# Fitting a minibinder to a flavodoxin-like domain

How does a small helical protein grip a surface where aromatic rings and prolines lie among charged and polar side chains? Covering nonpolar surface is generally favorable, but polar groups that lose their water need new partners. This site on a flavodoxin-like domain-containing protein poses both problems at once.

Target sequence: MNQERGRKVKKAVILFWSQTGNTEKVAKSIQTGLAEGGFDTTLLRVQEAEEMDFYDSDLVCIGAPSYSWHPPKPVDDYLKAKFNKYKKEGRVKINAPKIPGKNALVFCTYSGPHTGIREAVPVGKYLGQFFEHLGFTVVDEWYVLSEFHGSEENSTLGRMGNIKGLPSAEDLKRIRESARNLASRL

Starting binder, 92 residues: GKSDEEIEKELKAQLKEIGFNPKKIVEILIENLKKDDNPEVLFRVVDKHYGGRAREIAEKLSPEDRAFFAALNDYYTFYGGEEALKEYKKLL

Here is the predicted structure of the unmutated complex.
């Protein structure tokens, strides 16, 4: 009456917001890597994910570009709406006890023309706070250097040097492999 | 006035009818702003309908229409983007 020998396939949802394509490429590479690692995956733009329930997944991945060291407003609004819903349902508990098997991955694309990765880290930490408050373990924060579309100066003369064409095919392969490795550990 | 839900439904239908037509997109957005429709709702529907193709739309617009579209997109995406939109609305 207890125990079943069959193994449950773990579920992952990869949520992203992207206007220039950089974050979308990263999200797709993460999806591919997680699928190779045995996860049943769903890829959604945050605009399509209003009815998605974080607690139906074993892994929730969320990614956005860094806009002035913030997530874009539509991403922030999405997370705040989800947070408010979950708070009303009683899922925000004192001391934020961790729920075994509920994990989150945050990722952020950035160009960093003035201060480099420091333009992205606040975004990753901010995104992660929504999940930590909900009992998820943030298993990693991935920051992906990306071309500043629409600005030759920001893409060639900034702190990170010439970043045109980034993320490259090789960068995307590394992200895919990292996602596959993450899947093996979860 | 109309609720945000009514605005979204009507705008979605208008965008479906015109397909990918940057000039007509801007015309529709201007007409809705003249009705005092919430600009955040208007651009959220555009973003949802066109799936992140905002740059593609902007690239096909006249300089004047592109400036308006950019001001609305900045309002939607950046904290502190209100000033450009306020100036543009004074011209409407």
């Amino acid at each position: 009456m207890n125990q079943e020998r069959g193994r449950k396939v773990k579920k992952a949802v990869i949520l992203f917001w992207s206007q220039t394509g950089n974050t979308e490429k990263v999200a797709k590479s993460i999806q591919t890597g997680l699928a190779e690692g045995g996860f049943d995956t769903t890829l959604l733009r945050v605009q399509e994910a209003e009815e998605m329930d974080f607690y139906d997944s074993d892994l929730v991945c969320i990614g956005a570009p860094s806009y002035s060291w913030h997530p874009p407003k539509p991403v922030d609004d999405y997370l705040k709406a989800k947070f408010n819903k979950y708070k009303k349902e009683g899922r925000v508990k004192i001391n934020a006890p961790k729920i075994p098997g509920k994990n989150a991955l945050v990722f952020c694309t950035y160009s960093g023309p003035h201060t480099g990765i420091r333009e992205a880290v606040p975004v990753g930490k901010y995104l992660g706070q929504f999940f930590e408050h909900l009992g998820f373990t943030v298993v990693d924060e991935w920051y992906v250097l990306s071309e500043f579309h629409g600005s030759e100066e920001n893409s060639t003369l900034g702190r990170m040097g010439n970043i045109k064409g980034l993320p490259s095919a090789e960068d995307l392969k590394r992200i895919r492999e990292s996602a596959r490795n993450l899947a093996s550990r979860l | 006035g109309k609720s945000d839900e009514e605005i979204e439904k009507e705008l979605k239908a208008q965008l479906k009818e015109i397909g990918f037509n940057p000039k007509k997109i801007v015309e529709i957005l201007i007409e809705n702003l003249k009705k005092d429709d919430n600009p955040e709702v208007l651009f959220r529907v555009v973003d949802k309908h066109y799936g992140g193709r905002a740059r593609e739309i902007a690239e096909k617009l006249s300089p004047e229409d592109r400036a308006f579209f950019a001001a609305l997109n900045d309002y939607y995406t950046f904290y502190g983007g209100e000033e450009a939109l306020k100036e543009y609305k004074k011209l409407l």

All structures and binding changes here are computed, not measured, and reflect a structure prediction model's assessment of each interface. Each variant is made from the running best, initially the starting binder, and compared with it. Substitutions always refer to the binder.

## Around the target's Q19 and Y67

Q: Suppose R55Y/Y76D were present. Would predicted binding be poorer?

A: Yes, far poorer. In the starting binder, R55 in helix 4 lies against target H149 and hydrogen bonds to it, while Y76 in helix 5 rests on target P74. The variant has no reliable modelled placement, and the effects of its two substitutions cannot be separated.

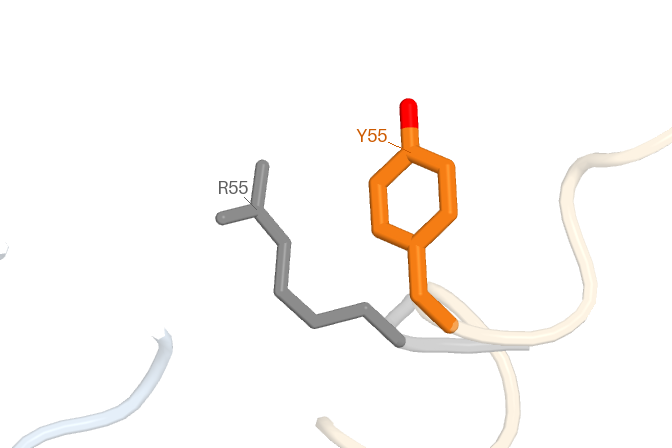
R55Y, with the old binder overlaid on the new pose, the old side chain gray and the new orange; target residues, blue in other close-ups, are too distant to appear. Each close-up shows one of several predicted models, with close polar atoms joined by dashes; the text goes by what most predictions agree on, which may be fewer bonds.

Q: Does A54L strengthen or weaken the modelled complex?

A: It does neither appreciably, so alanine stays. Both side chains at this helix 4 position lean on target Q19. The larger leucine finds no additional partner, and a backbone hydrogen bond between binder G51 and target R45 disappears.

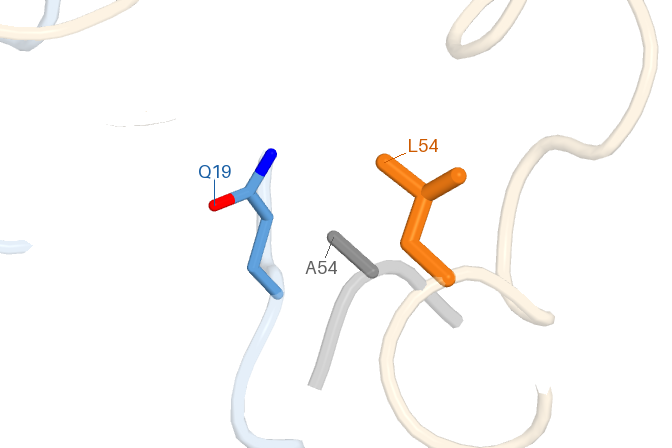
A54L beside target Q19.

Q: How does T77F/F78Q compare with the running best in predicted affinity?

A: It falls far short. Binder T77, at the end of helix 5, nestles against target W17 and Y67 and shares a backbone-to-backbone hydrogen bond with target K73. Binder F78, in the following loop, also touches that tyrosine. The variant cannot be placed with confidence. Phenylalanine may crowd the threonine's space, but this pair isolates neither change.

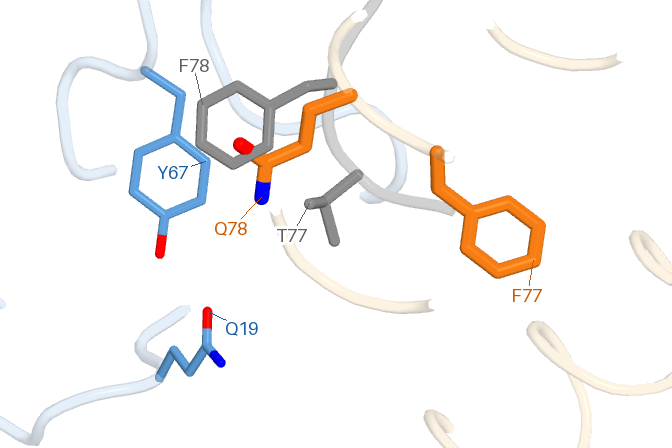
T77F/F78Q with target Q19 and Y67, the old binder superimposed on the new pose.

## The target's K73 and its surroundings

Q: Suppose the binder carried E40Y. Would it be expected to bind more poorly?

A: No, far better, and this variant becomes the running best. The glutamate in binder helix 3 sits near target D77, bringing negative charges together. Tyrosine instead hydrogen bonds to that aspartate and lies against target K73. The gain plausibly combines relief from repulsion with a ring that suits lysine's long hydrocarbon stem.

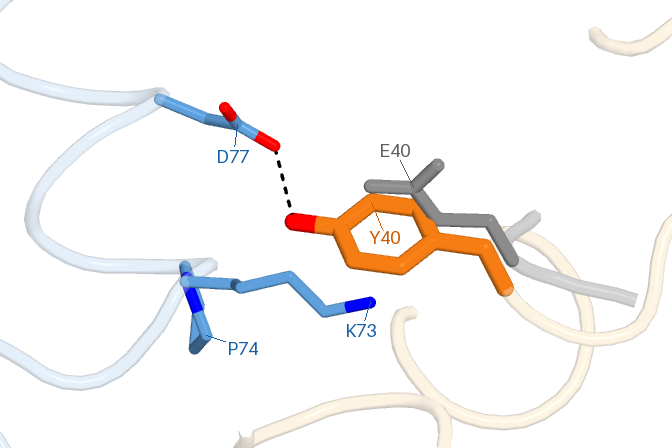
E40Y with target K73, P74 and D77.

Q: Is F78G predicted to strengthen or weaken the complex?

A: Neither, and phenylalanine is retained. Glycine gives up the contact with target Y67 and only grazes target K73. Binder Y75 loses its backbone hydrogen bond to that lysine, and binder Y79 stops resting on target H70 and K73. The contacts do not explain why these losses cost so little.

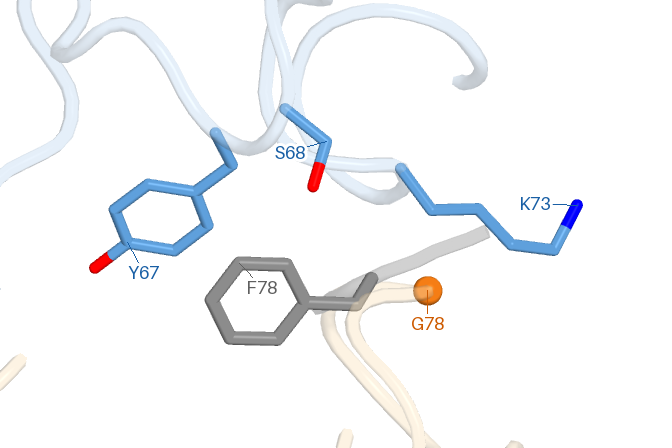
F78G near target Y67, S68 and K73.

Q: Where does T77W stand against the running best in computed affinity?

A: Far below it. Threonine's fit against target W17 and Y67 gives way to a complex with no dependable arrangement. Because this substitution comes alone, it suggests more directly that position 77 lacks room for a large ring.

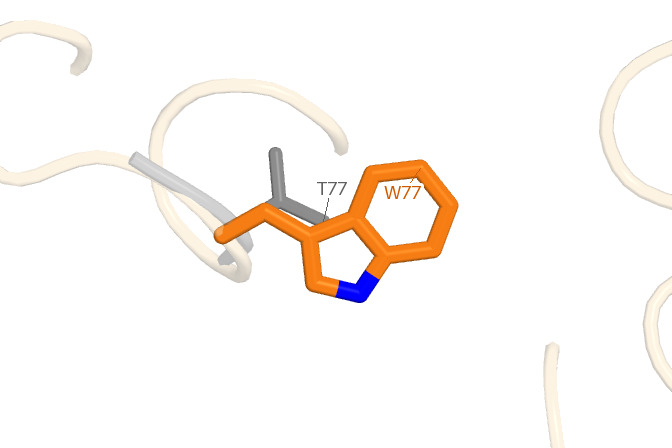
T77W, with the old binder overlaid on the new pose and no target residue near enough to draw.

Q: Suppose R55K were introduced. Would modelled binding suffer?

A: No, it is about as good as before, and arginine stays. Lysine keeps the positive charge but only brushes target Q19 and H149. Arginine's hydrogen bond and close fit with the histidine therefore seem dispensable.

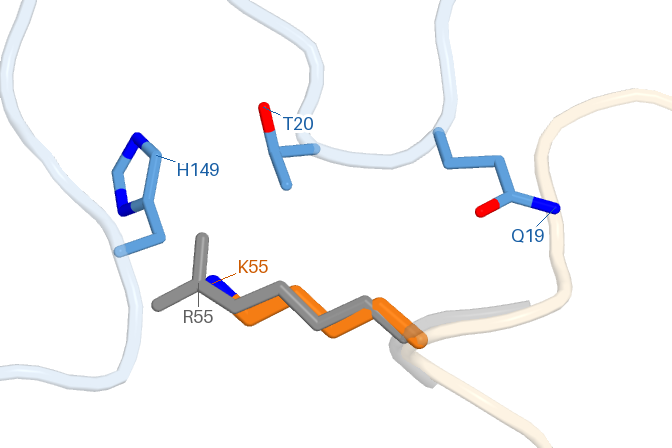
R55K with target Q19, T20 and H149.

Q: Does Y40Q/G52P tighten or loosen the predicted complex?

A: It loosens it greatly, leaving no trustworthy placement. The binder gives up the tyrosine that engages target K73 and D77. Meanwhile proline, which restricts the backbone, replaces a loop glycine that skims target S18, Q19 and R45. Either change could be responsible.

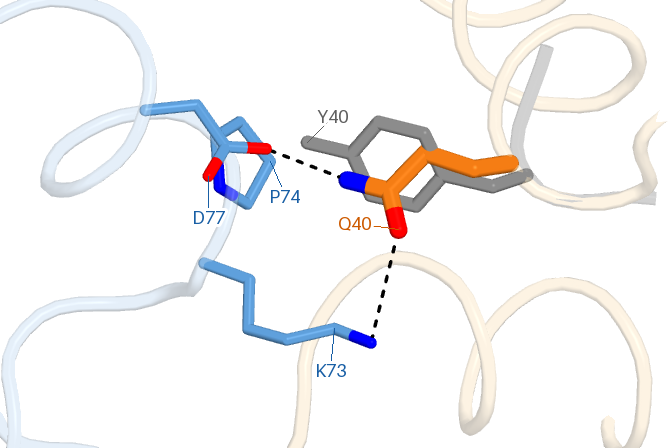
The Y40Q substitution with target K73, P74 and D77.

## The target's P74, W17 and Q19 loop

Q: How does the expected affinity of Y76L compare with that of the running best?

A: It is far lower. Tyrosine covers target P74, whereas the leucine variant finds no convincing position on the target. Aromatic faces often pair well with proline rings, so hydrophobicity alone may be insufficient here.

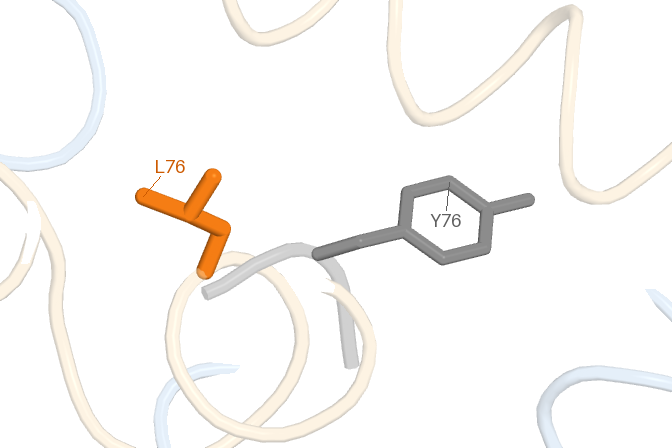
Y76L, with the old binder superimposed on the new pose and no target residue within drawing range.

Q: Suppose G52Q were present. Would the design be a poorer binder in the prediction?

A: Yes, a poorer one. Where glycine hardly meets the target, glutamine presses against target S18, Q19 and E24, and hydrogen bonds to S18, E24 and the G21 backbone. Binder K48 gains a backbone hydrogen bond with target R45, while binder A54 leaves target Q19. Perhaps the new bonds fail to repay the cost of shedding water, or the loop needs glycine's flexibility.

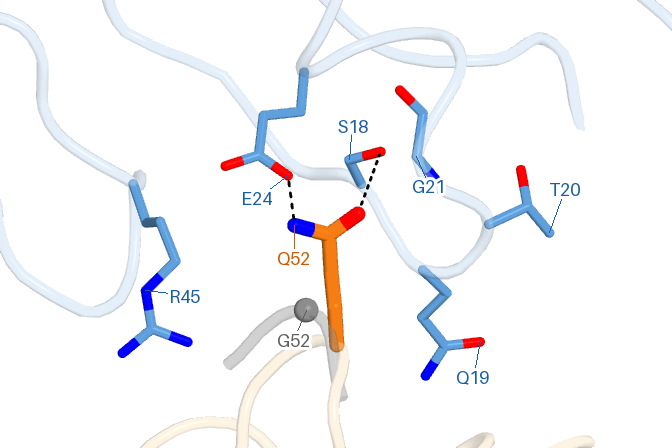
G52Q among target S18, Q19, T20, G21, E24 and R45.

Q: Does T77L strengthen or weaken the computed complex?

A: It weakens it. Leucine preserves the contacts with target W17 and Y67 and the backbone bond with target K73, and also reaches target P74. Those contacts do not account for the decline. A tight space would fit the results at this position, with leucine tolerated less badly than the rings.

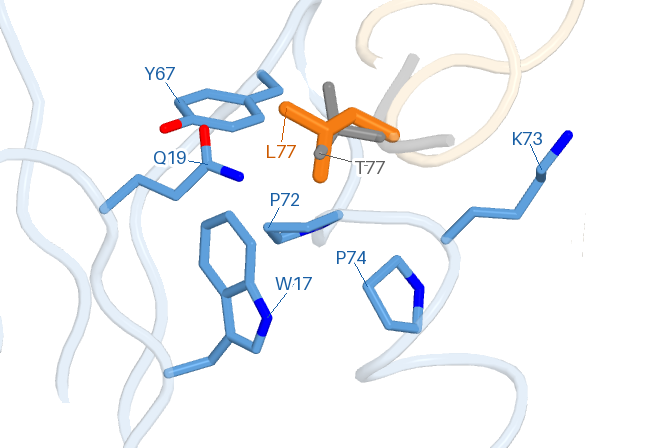
T77L among target W17, Q19, Y67, P72, K73 and P74.

Q: How does Y40E/G51I measure up to the running best in predicted affinity?

A: It trails by a wide margin. Glutamate again faces the like charge of target D77. In the binder's loop, isoleucine lies against target R45 and Q47, where glycine only grazes the arginine. Binder T77 gains contact with target P74, but binder D47 loses its hydrogen bond to target W17. Undoing E40Y could explain the drop by itself, leaving the effect of G51I uncertain.

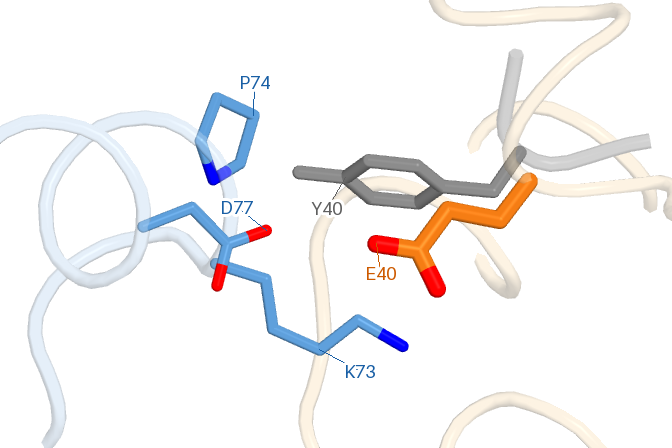
The Y40E substitution beside target K73, P74 and D77.

Q: Suppose the binder had Y76Q. Would its expected binding be poorer?

A: Yes, much poorer. With glutamine replacing the ring that rests on target P74, no bound arrangement is reliable. Since both a polar and an aliphatic replacement fare badly, tyrosine's broad, flat shape probably matters.

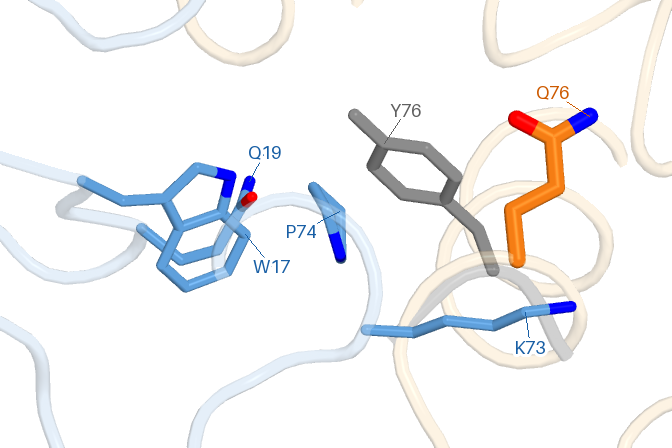
Y76Q with target W17, Q19, K73 and P74.

Q: Does I30R/A54I make the modelled complex stronger or weaker?

A: Stronger, and both substitutions join E40Y in the running best. Binder position 30, in helix 2, has no consistent target contact before or after, and isoleucine at 54 leans on target Q19 as alanine does. Farther away, binder F78 gains a backbone hydrogen bond with target K73, and binder Y79 settles against target D76. The binder may seat itself differently, but neither substitution can take the credit alone.

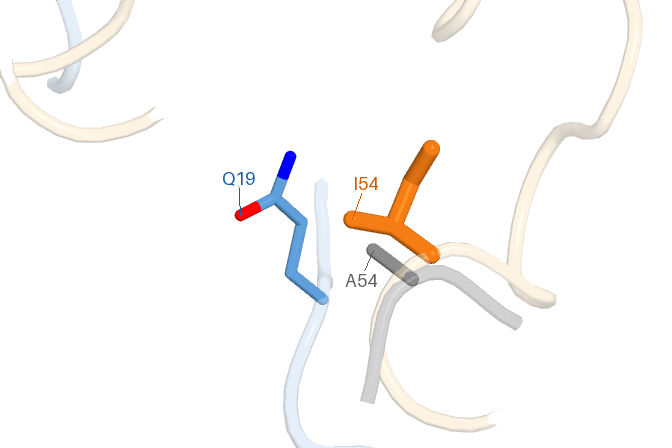
The A54I substitution beside target Q19.

## Where binder helix 3 meets target K73 and D77

Q: How does Y40N compare with the running best in modelled affinity?

A: It falls short. Asparagine makes only glancing contact with target K73 and lacks tyrosine's hydrogen bond to target D77, probably because it is too short. Binder F78 loses its backbone bond with the lysine, although binder T77 picks up target P74.

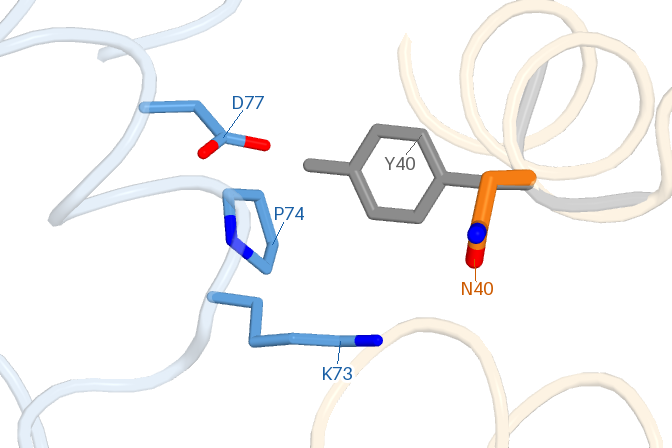
Y40N near target K73, P74 and D77.

Q: Suppose Y40Q were made on its own. Would predicted binding be poorer?

A: Yes, far poorer. Glutamine merely brushes target K73 and D77, both of which tyrosine engages. Avoiding a negative charge is apparently not enough. The contacts leave unexplained why glutamine fares worse than asparagine.

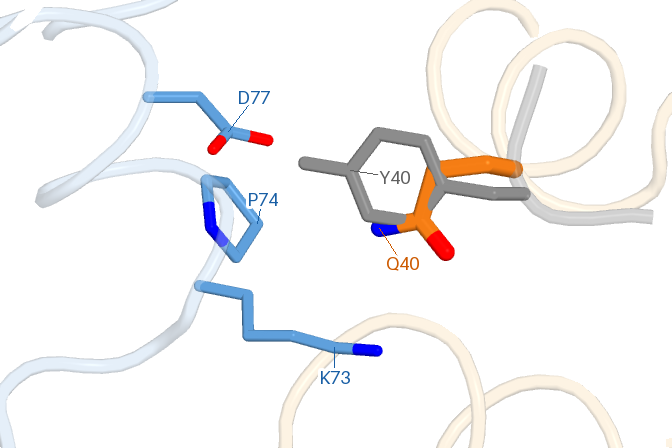
Y40Q alongside target K73, P74 and D77.

Q: Is Y40K expected to strengthen or weaken the complex?

A: It weakens it greatly. Lysine forms a salt bridge with target D77, but puts a positive charge near target K73 in place of tyrosine's ring. Again binder F78 loses its backbone bond with target K73, and binder T77 gains target P74. With opposite charges side by side on the target, either charge at position 40 seems to meet repulsion.

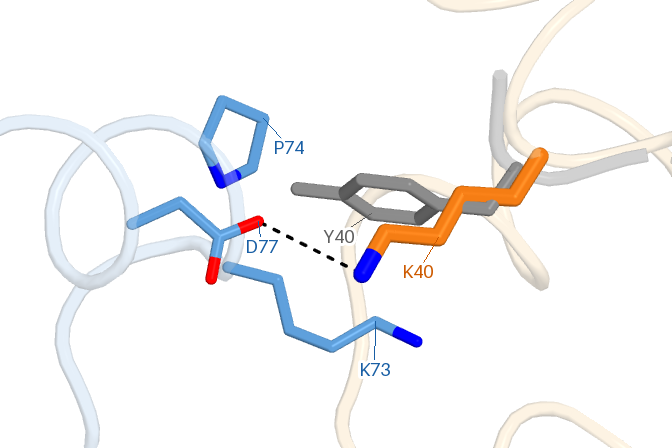
Y40K with target K73, P74 and D77.

## The interface as a whole

The best design of the series carries I30R/E40Y/A54I. It is predicted to bind far better than the starting binder, and its interface is modelled with confidence.

Its sequence: GKSDEEIEKELKAQLKEIGFNPKKIVEILRENLKKDDNPYVLFRVVDKHYGGRIREIAEKLSPEDRAFFAALNDYYTFYGGEEALKEYKKLL

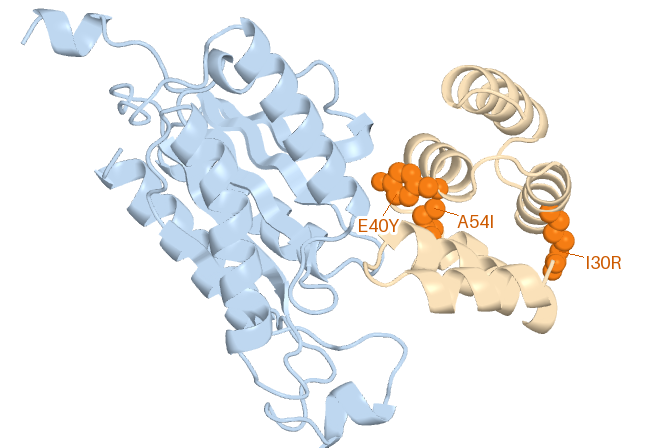
The final complex, with the target pale blue, the binder pale orange and the side chains from I30R/E40Y/A54I as orange spheres.

The predictions favor an interface carried by binder positions 40, 76 and 77. Position 40 prefers tyrosine, uncharged and able both to lie against target K73 and to hydrogen bond with target D77. Position 76 prefers tyrosine's ring over target P74. Position 77 prefers compact threonine against target W17 and Y67, with its backbone bonded to target K73.

Around them in the final model, binder D47 hydrogen bonds to target W17 and Q47, binder K48 forms a salt bridge with target E50, and binder N73 and Y79 hydrogen bond to target Q19 and D76 respectively. No variant changes those binder residues, so their importance is untested. Binder positions 54, 55 and 78 each tolerate a replacement, and I54 is favored in combination with R30.

The predictions argue against charges or amides at binder position 40, removing the ring at 76, adding bulk at 77, and trading the glycine at 52 for glutamine, even though that side chain reaches more of the target.